Interviewer: The target is a cyclophilin TM1367-like domain-containing protein from Thermofilum sp., possibly a single domain of it: MVSDFSMMKKFSATSNYRLKIKTPLGSLTVVLKGSWAPRNVRLILEKTPFTARGFKSTPDIYQMIVGFDLPRETIYRNAKQGDFLALPTLKAYGIVLNDVHLRYPAVLMGRIESPIQEVKRIIAHGAKVMFEVEPNA

The starting binder is a nanobody: QVQLVESGGGLVQAGGSLRLSCAASGSISSFKIMGWYRQAPGKQRELVATIERNGDTMYADSVKGRFTISRDNAKNTVYLQMNSLKPEDTAVYYCRHRNTVRLILSDYWGQGTQVTVSS

Here is the predicted structure of the unmutated complex.
């Protein structure tokens, strides 16, 4: 018998989902927008759960490096605080900490739902982080 | 359908050690990620440690250096070795398996095992 919390559910890449990113210091939430980035949202749904290594290589974007290729789709460059990005050139996902115009193509996948100050508190340079998509209700 | 059963909890003095086991009702060699979570009275369930299929691990800062997660595919079991236990580690510990195949999410939890650390 499965526990009270156990479940099975099918994902759809064009729907919206809540992504949890768990760090050693806490958890943050991103709302993924499937209609904004269907190829990248499909990939993240297929890959989760997985870990990434986060880096504060610039003050503007927390980059979370993965071991797989990310698809290119609609290009986005005028990043705003709170944006959640795919960064195919870097094989990474990114959380935008400060508004910035990117010199490389990115894909807007969604936005943080967690307050930016909480996000800044729990991310760390070199930290392993775990990605996990919650099912819709 | 997977069942997860935790064991190895109990009462231990501060500074002591316990080893938790999580036995699965099938092969764990294909599991993407397994993890241990804990819930203290009046608090939300929190991540303690994860282990991926490739052996990569992640730990909460509060347990890093004291706890070790491991897996034994032959025994279909995931372990949590807990050393240098503190009263703050007192909680119910849950094993979790989560997987996505062809966009179908499977998310399984065990029933939990109590760990109590006395001063």
């Amino acid at each position: 018998m499965v526990s009270d919390f156990s479940m099975m559910k099918k994902f759809s890449a064009t729907s919206n989902y809540r992504l949890k990113i768990k760090t050693p210091l806490g958890s943050l939430t991103v709302v993924l927008k499937g209609s904004w980035a269907p190829r990248n949202v499909r990939l993240i749904l297929e890959k989760t759960p997985f870990t990434a290594r986060g880096f504060k290589s610039t003050p503007d974007i927390y980059q979370m490096i993965v071991g797989f290729d990310l698809p290119r789709e609609t290009i986005y460059r005028n990043a705003k605080q709170g944006d959640f990005l795919a960064l195919p050139t870097l094989k990474a996902y990114g959380i935008v900490l400060n508004d910035v115009h990117l010199r490389y193509p990115a894909v807007l996948m969604g936005r943080i739902e967690s307050p930016i100050q909480e996000v800044k508190r729990i991310i760390a340079h070199g930290a392993k982080v775990m990605f996990e998509v919650e099912p819709n209700a | 359908q997977v069942q997860l059963v935790e064991s190895g909890g109990g009462l231990v003095q501060a500074g002591g050690s316990l080893r938790l086991s999580c036995a699965a009702s099938g092969s764990i060699s294909s599991f993407k990620i397994m993890g241990w979570y804990r819930q203290a009275p009046g608090k939300q369930r929190e991540l303690v440690a994860t282990i991926e299929r490739n052996g990569d691990t992640m730990y909460a800062d509060s347990v890093k250096g004291r706890f070790t997660i491991s897996r034994d595919n032959a025994k279909n079991t995931v372990y949590l070795q807990m050393n240098s236990l503190k009263p703050e580690d007192t909680a119910v510990y849950y094993c979790r398996h989560r997987n996505t195949v062809r966009l179908i999410l499977s998310d399984y939890w065990g029933q939990g095992t109590q760990v109590t650390v006395s001063s």

Where do they meet?

Designer: The structures are predictions, and so is every verdict on whether binding improves, weakens or holds. Numbering is sequential along each chain, not an antibody scheme.

The binder's CDR3 runs alongside a target strand, its L103, L105 and D107 pairing backbones with target F11, K9 and M7. CDR1 lies against target P49, CDR2 reaches target T51 and K128, and the framework meets target F5, K22 and P24.

Interviewer: What happens with L103Y and L105V in the binder?

Designer: Both leucines rest on target F11, with L103 also touching target L45 and E46, and L105 target P135. The variant is a poorer predicted binder, so the start remains the running best. No reliable pose emerges to show which replacement is responsible.

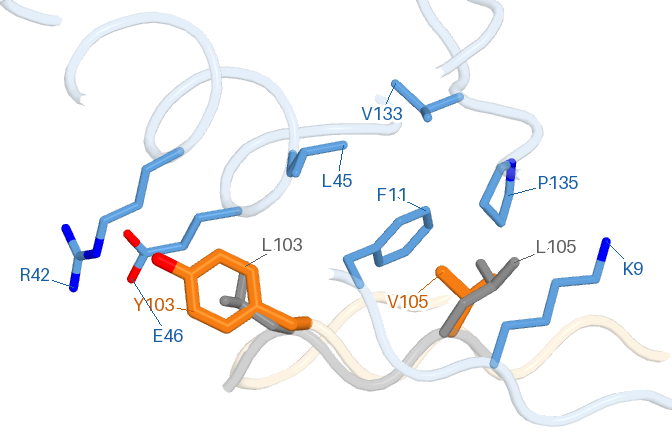
Binder L103Y and L105V near target F11, L45 and P135, with old side chains gray, new ones orange and target residues blue. Here and below, any dashes link polar atoms that lie close in one sampled model; the text goes by what most predictions agree on, which may be fewer bonds.

Interviewer: And R96V with L105I?

Designer: Binder R96 forms a salt bridge with target E132, though it also sits near the positive target K22. L105 lies against target F11 and P135. The predicted loss is large, and neither replacement stays. The variant cannot be placed confidently, so the missing salt bridge is only a possible cause.

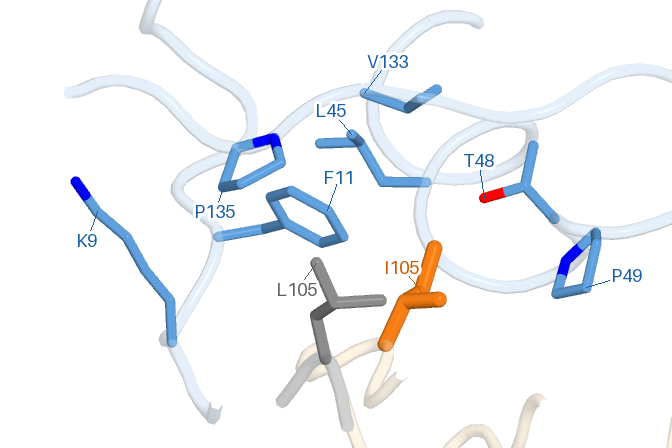
Binder L105I, laid onto the earlier pose, near target K9, F11 and P135.

Interviewer: What about I33A and D107V?

Designer: Binder I33 touches target P49 and M130, while D107 holds target M7 through its backbone. This is a predicted gain and becomes the running best. A33 retains only target P49, and V107 adds packing against target M7. Binder E52 and D56 gain hydrogen bonds to target T51, although binder K32 and Y37 lose theirs elsewhere. Valine plausibly suits a methionine neighbour better than charged aspartate does, but neither replacement is isolated.

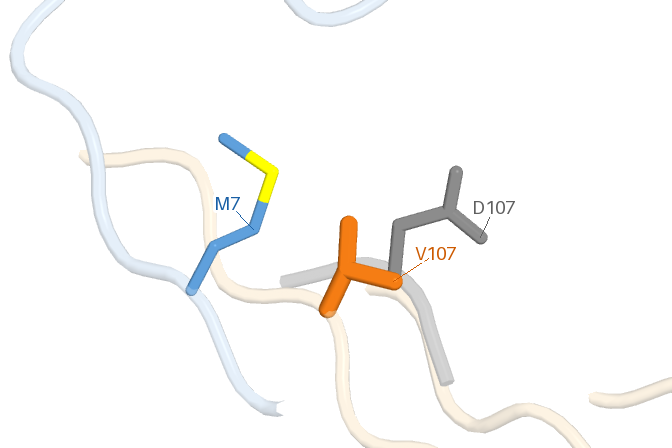
Binder D107V beside target M7.

Interviewer: How do A33I and R98Q fare?

Designer: Binder A33 and R98 both touch target P49. R98 also makes a salt bridge with target E132 and a hydrogen bond to the backbone of target V133. The variant is a far better predicted binder, and both replacements carry forward.

The restored I33 covers target P49, F50 and M130, while Q98 keeps only target P49. Binder K32 now bonds to the backbone of target E46 and K47, and binder Y37 to target E132, while the recently added bonds to target T51 disappear. Fuller nonpolar packing and one less positive charge near binder R96 may both help.

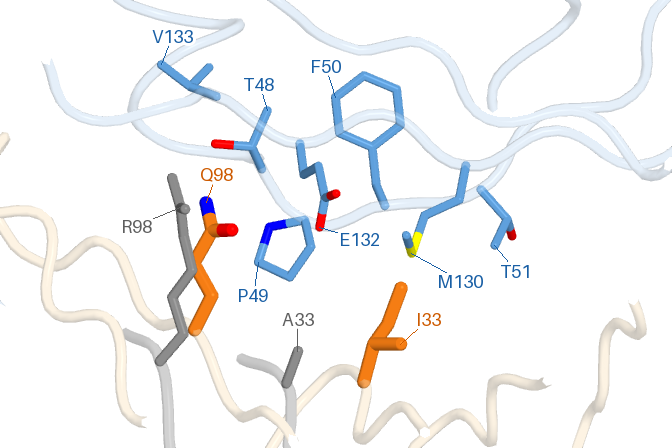
Binder R98Q and A33I with target P49, F50, M130 and E132.

Interviewer: What do D56N and V107L do?

Designer: Binder D56 only grazes target K128. V107 pairs with target M7 and, in this design, leans on target P135. A large predicted loss follows, leaving the running best as it is. There is no dependable pose, and the old contacts don't explain such a cost for mild replacements.

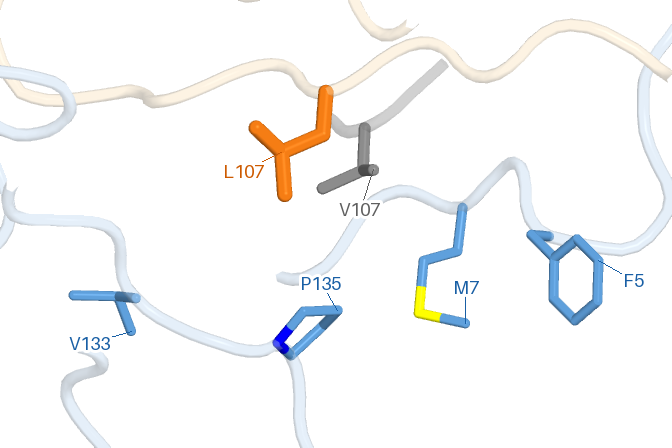
Binder V107L, laid onto the earlier pose, near target M7, V133 and P135.

Interviewer: And T57I together with L105I?

Designer: Binder T57 scarcely reaches target K128, while L105 pairs with target K9 and touches target F11 and P135. Predicted binding is essentially unchanged, and the pair is not kept. I57 stays peripheral, and I105 keeps the leucine's contacts while adding target V133. Isoleucine's acceptability here suggests that R96V drove the earlier loss, although the background differs.

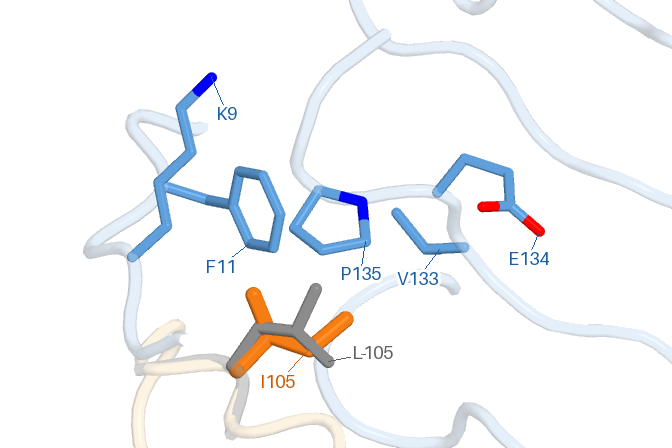
Binder L105I among target K9, F11, V133 and P135.

Interviewer: What about K32E and S106I?

Designer: Binder K32 donates hydrogen bonds to the backbone of target E46 and K47, and S106 brushes target M7 and M8. This is a much poorer predicted binder and is set aside. Its placement is uncertain, but backbone carbonyls at a helix end generally welcome lysine and repel glutamate, which could account for the loss.

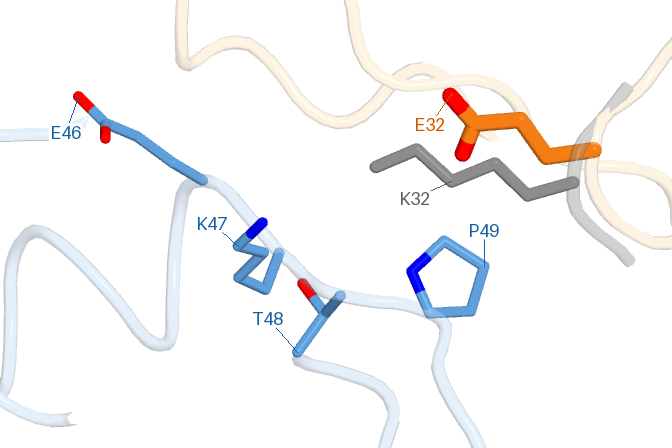
Binder K32E, laid onto the earlier pose, beside target E46, K47, T48 and P49.

Interviewer: How about I33L with Y108T?

Designer: Binder I33 sits against target P49, F50 and M130, whereas Y108 hardly meets target S6. The prediction comes out about level, so the running best stands. L33 covers the same residues, suggesting that this patch accepts either aliphatic shape. T108 makes only glancing contact with target F5 and S6.

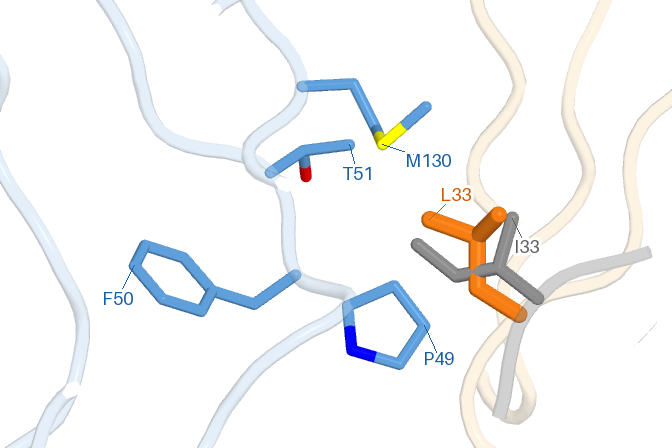
Binder I33L with target P49, F50 and M130.

Interviewer: What comes of L103F and Y108H?

Designer: Binder L103 pairs with target F11 and nestles among target F11, R42, L45 and E46. Y108 lies at the fringe, by target S6. There is no appreciable predicted gain or loss, and neither is adopted. F103 keeps target F11 and R42 but gives up the other two, while H108 hydrogen-bonds to target S6. The preserved backbone pairing may be why the ring is tolerated.

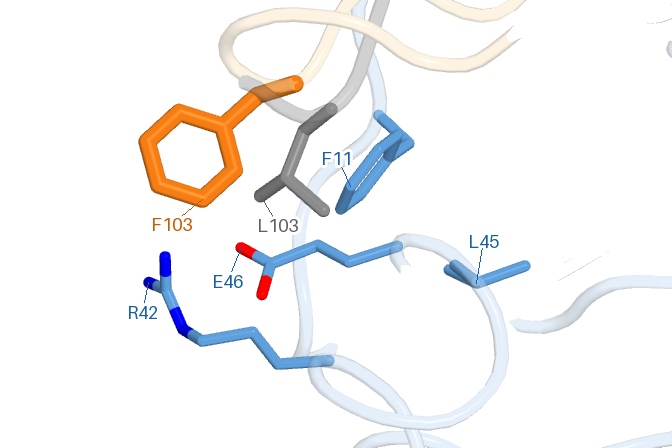
Binder L103F near target F11, R42, L45 and E46.

Interviewer: And M58E with S106L?

Designer: Binder M58 lies across target K22, T23, P24, K128 and V129, while S106 skims target M7 and M8. Predicted binding drops sharply, and the variant is discarded. No trustworthy pose results. Despite the nearby lysines, this spot may need methionine's flexible nonpolar surface, since burying a charge is costly, but S106L could contribute too.

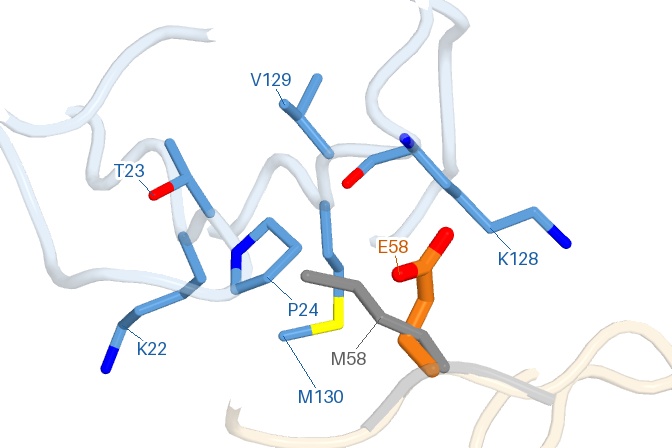
Binder M58E, laid onto the earlier pose, among target K22, T23, P24, K128 and V129.

Interviewer: What happens with E52G and I104Y?

Designer: Binder E52 touches and hydrogen-bonds to target T51 and forms a salt bridge with target K128. I104 rests on target K10. The result is a far poorer predicted binder, so both old residues stay. The pose is unresolved, but glycine has no side chain to make glutamate's polar contacts, a plausible part of the loss.

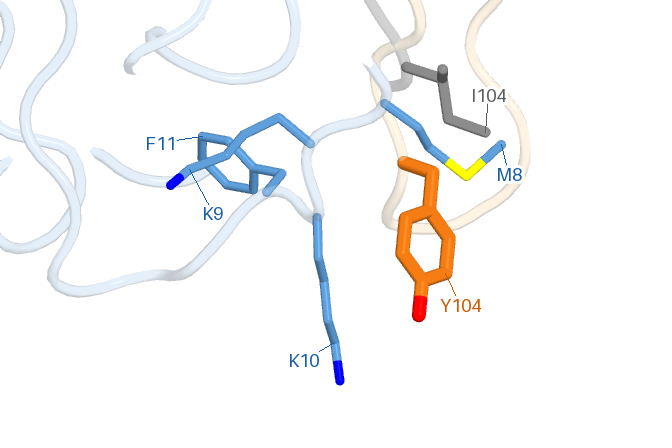
Binder I104Y beside target M8, K9, K10 and F11.

Interviewer: What about E52D and L103W?

Designer: Binder E52 links target T51 and K128, and L103 lies between target F11 and the helix carrying target R42 and L45. This pair brings a predicted loss and is dropped. D52 has no stable contact with the target, while W103 keeps target F11 and R42, much as phenylalanine does. That points tentatively to aspartate having the charge but lacking the reach.

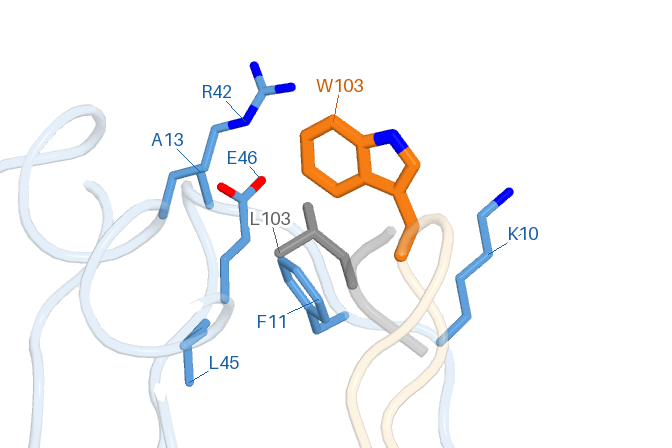
Binder L103W near target F11, R42, L45 and E46.

Interviewer: How do L105M and V107W fare?

Designer: Besides their backbone pairing, binder L105 touches target F11 and P135, and V107 touches target P135. The variant is a better predicted binder and takes over as the running best.

Both backbone pairings survive. M105 extends among target K9, F11, Y17, L45 and V133. W107 spreads over target M7, K9, V133, E134 and P135, and hydrogen-bonds to the backbone of target V133. A flexible methionine and a broad indole with its own donor probably fill this surface more completely, though the credit cannot be divided.

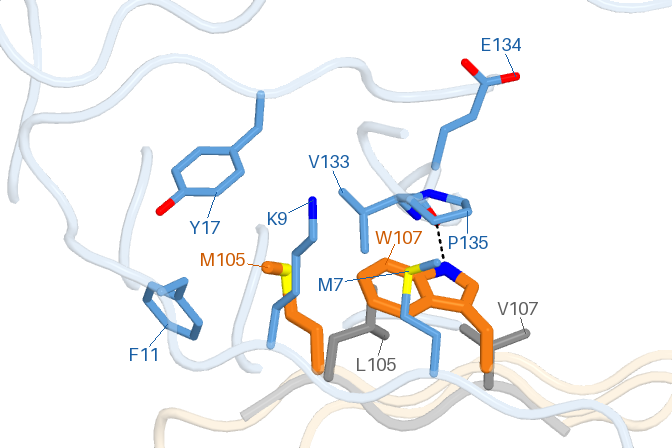
Binder L105M and V107W with target M7, K9, F11, Y17, V133 and P135.

Interviewer: And T50V with S106L?

Designer: Both old residues are marginal, binder T50 near target M130 and S106 near target M7 and M8. The outcome is a predicted loss, so the running best holds. V50 now presses against target M130, while L106 only grazes target M7. Binder Y37 loses its bond to target E132, E52 its salt bridge to target K128, and Q98 its bond to target T48. Those polar losses may outweigh the added packing.

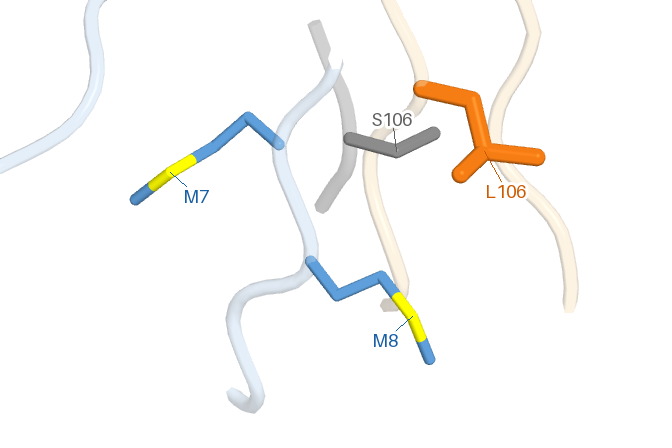
Binder S106L beside target M7 and M8.

Interviewer: What do M58H and W107Y do?

Designer: Binder M58 contacts target T23, K128 and V129, and W107 spans from target M7 to P135. The predicted loss is large, and neither is retained. With no credible pose, I can only infer that histidine is too rigid and polar to replace methionine, or that tyrosine cannot match the indole's coverage and bond geometry.

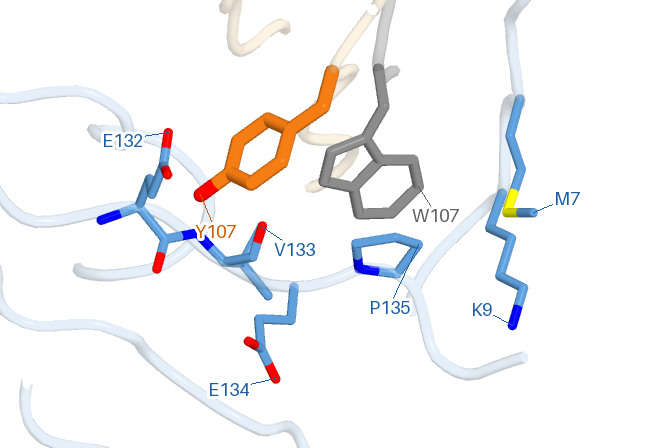
Binder W107Y, laid onto the earlier pose, near target M7, K9, V133 and P135.

Interviewer: What about T100W and W107M?

Designer: Binder T100 hydrogen-bonds to target L45 and T48 and touches target E46. W107 covers target M7, K9 and V133 through P135. This variant is a much poorer predicted binder and is not kept. W100 adds target F11 but loses backbone pairing with target T48. M107 still pairs with target M7, yet packs only against target P135 and lacks the bond to target V133. Losing the indole's contacts probably matters, though bulk at position 100 may too.

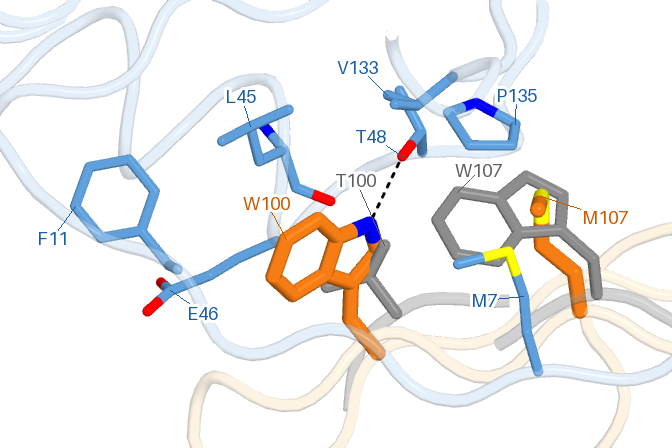
Binder W107M and T100W with target M7, F11, L45, T48, V133 and P135.

Interviewer: Which design is best overall?

Designer: The one carrying R98Q, L105M and D107W relative to the start, with I33 restored. It is a far better predicted binder than the starting nanobody, and its interface is modelled confidently: QVQLVESGGGLVQAGGSLRLSCAASGSISSFKIMGWYRQAPGKQRELVATIERNGDTMYADSVKGRFTISRDNAKNTVYLQMNSLKPEDTAVYYCRHQNTVRLIMSWYWGQGTQVTVSS

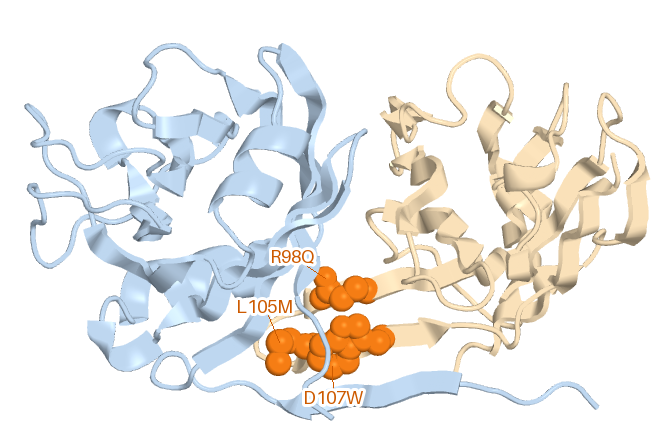
The whole final complex, with the target pale blue, the binder pale orange and side chains that differ from the start as orange spheres.

Interviewer: What does this target want from a binder?

Designer: The predictions favor a CDR3 whose positions 103, 105 and 107 pair backbones with target F11, K9 and M7 while presenting nonpolar side chains: leucine or phenylalanine at 103, methionine at 105 and tryptophan at 107. Elsewhere on the binder, they favor isoleucine or leucine at 33 over target P49, methionine at 58, and neutral polar Q98 and T100 near target T48. Binder K32 suits the target's helix end, and binder E52 has the length to reach target T51 and K128.

Because the replacements come in pairs, individual blame is uncertain. Still, the predictions argue against reversing the charge at binder position 32, shortening 52, putting polar side chains at 58, removing the arginine at 96, enlarging 100 or 106, and trading the tryptophan at 107 for something smaller.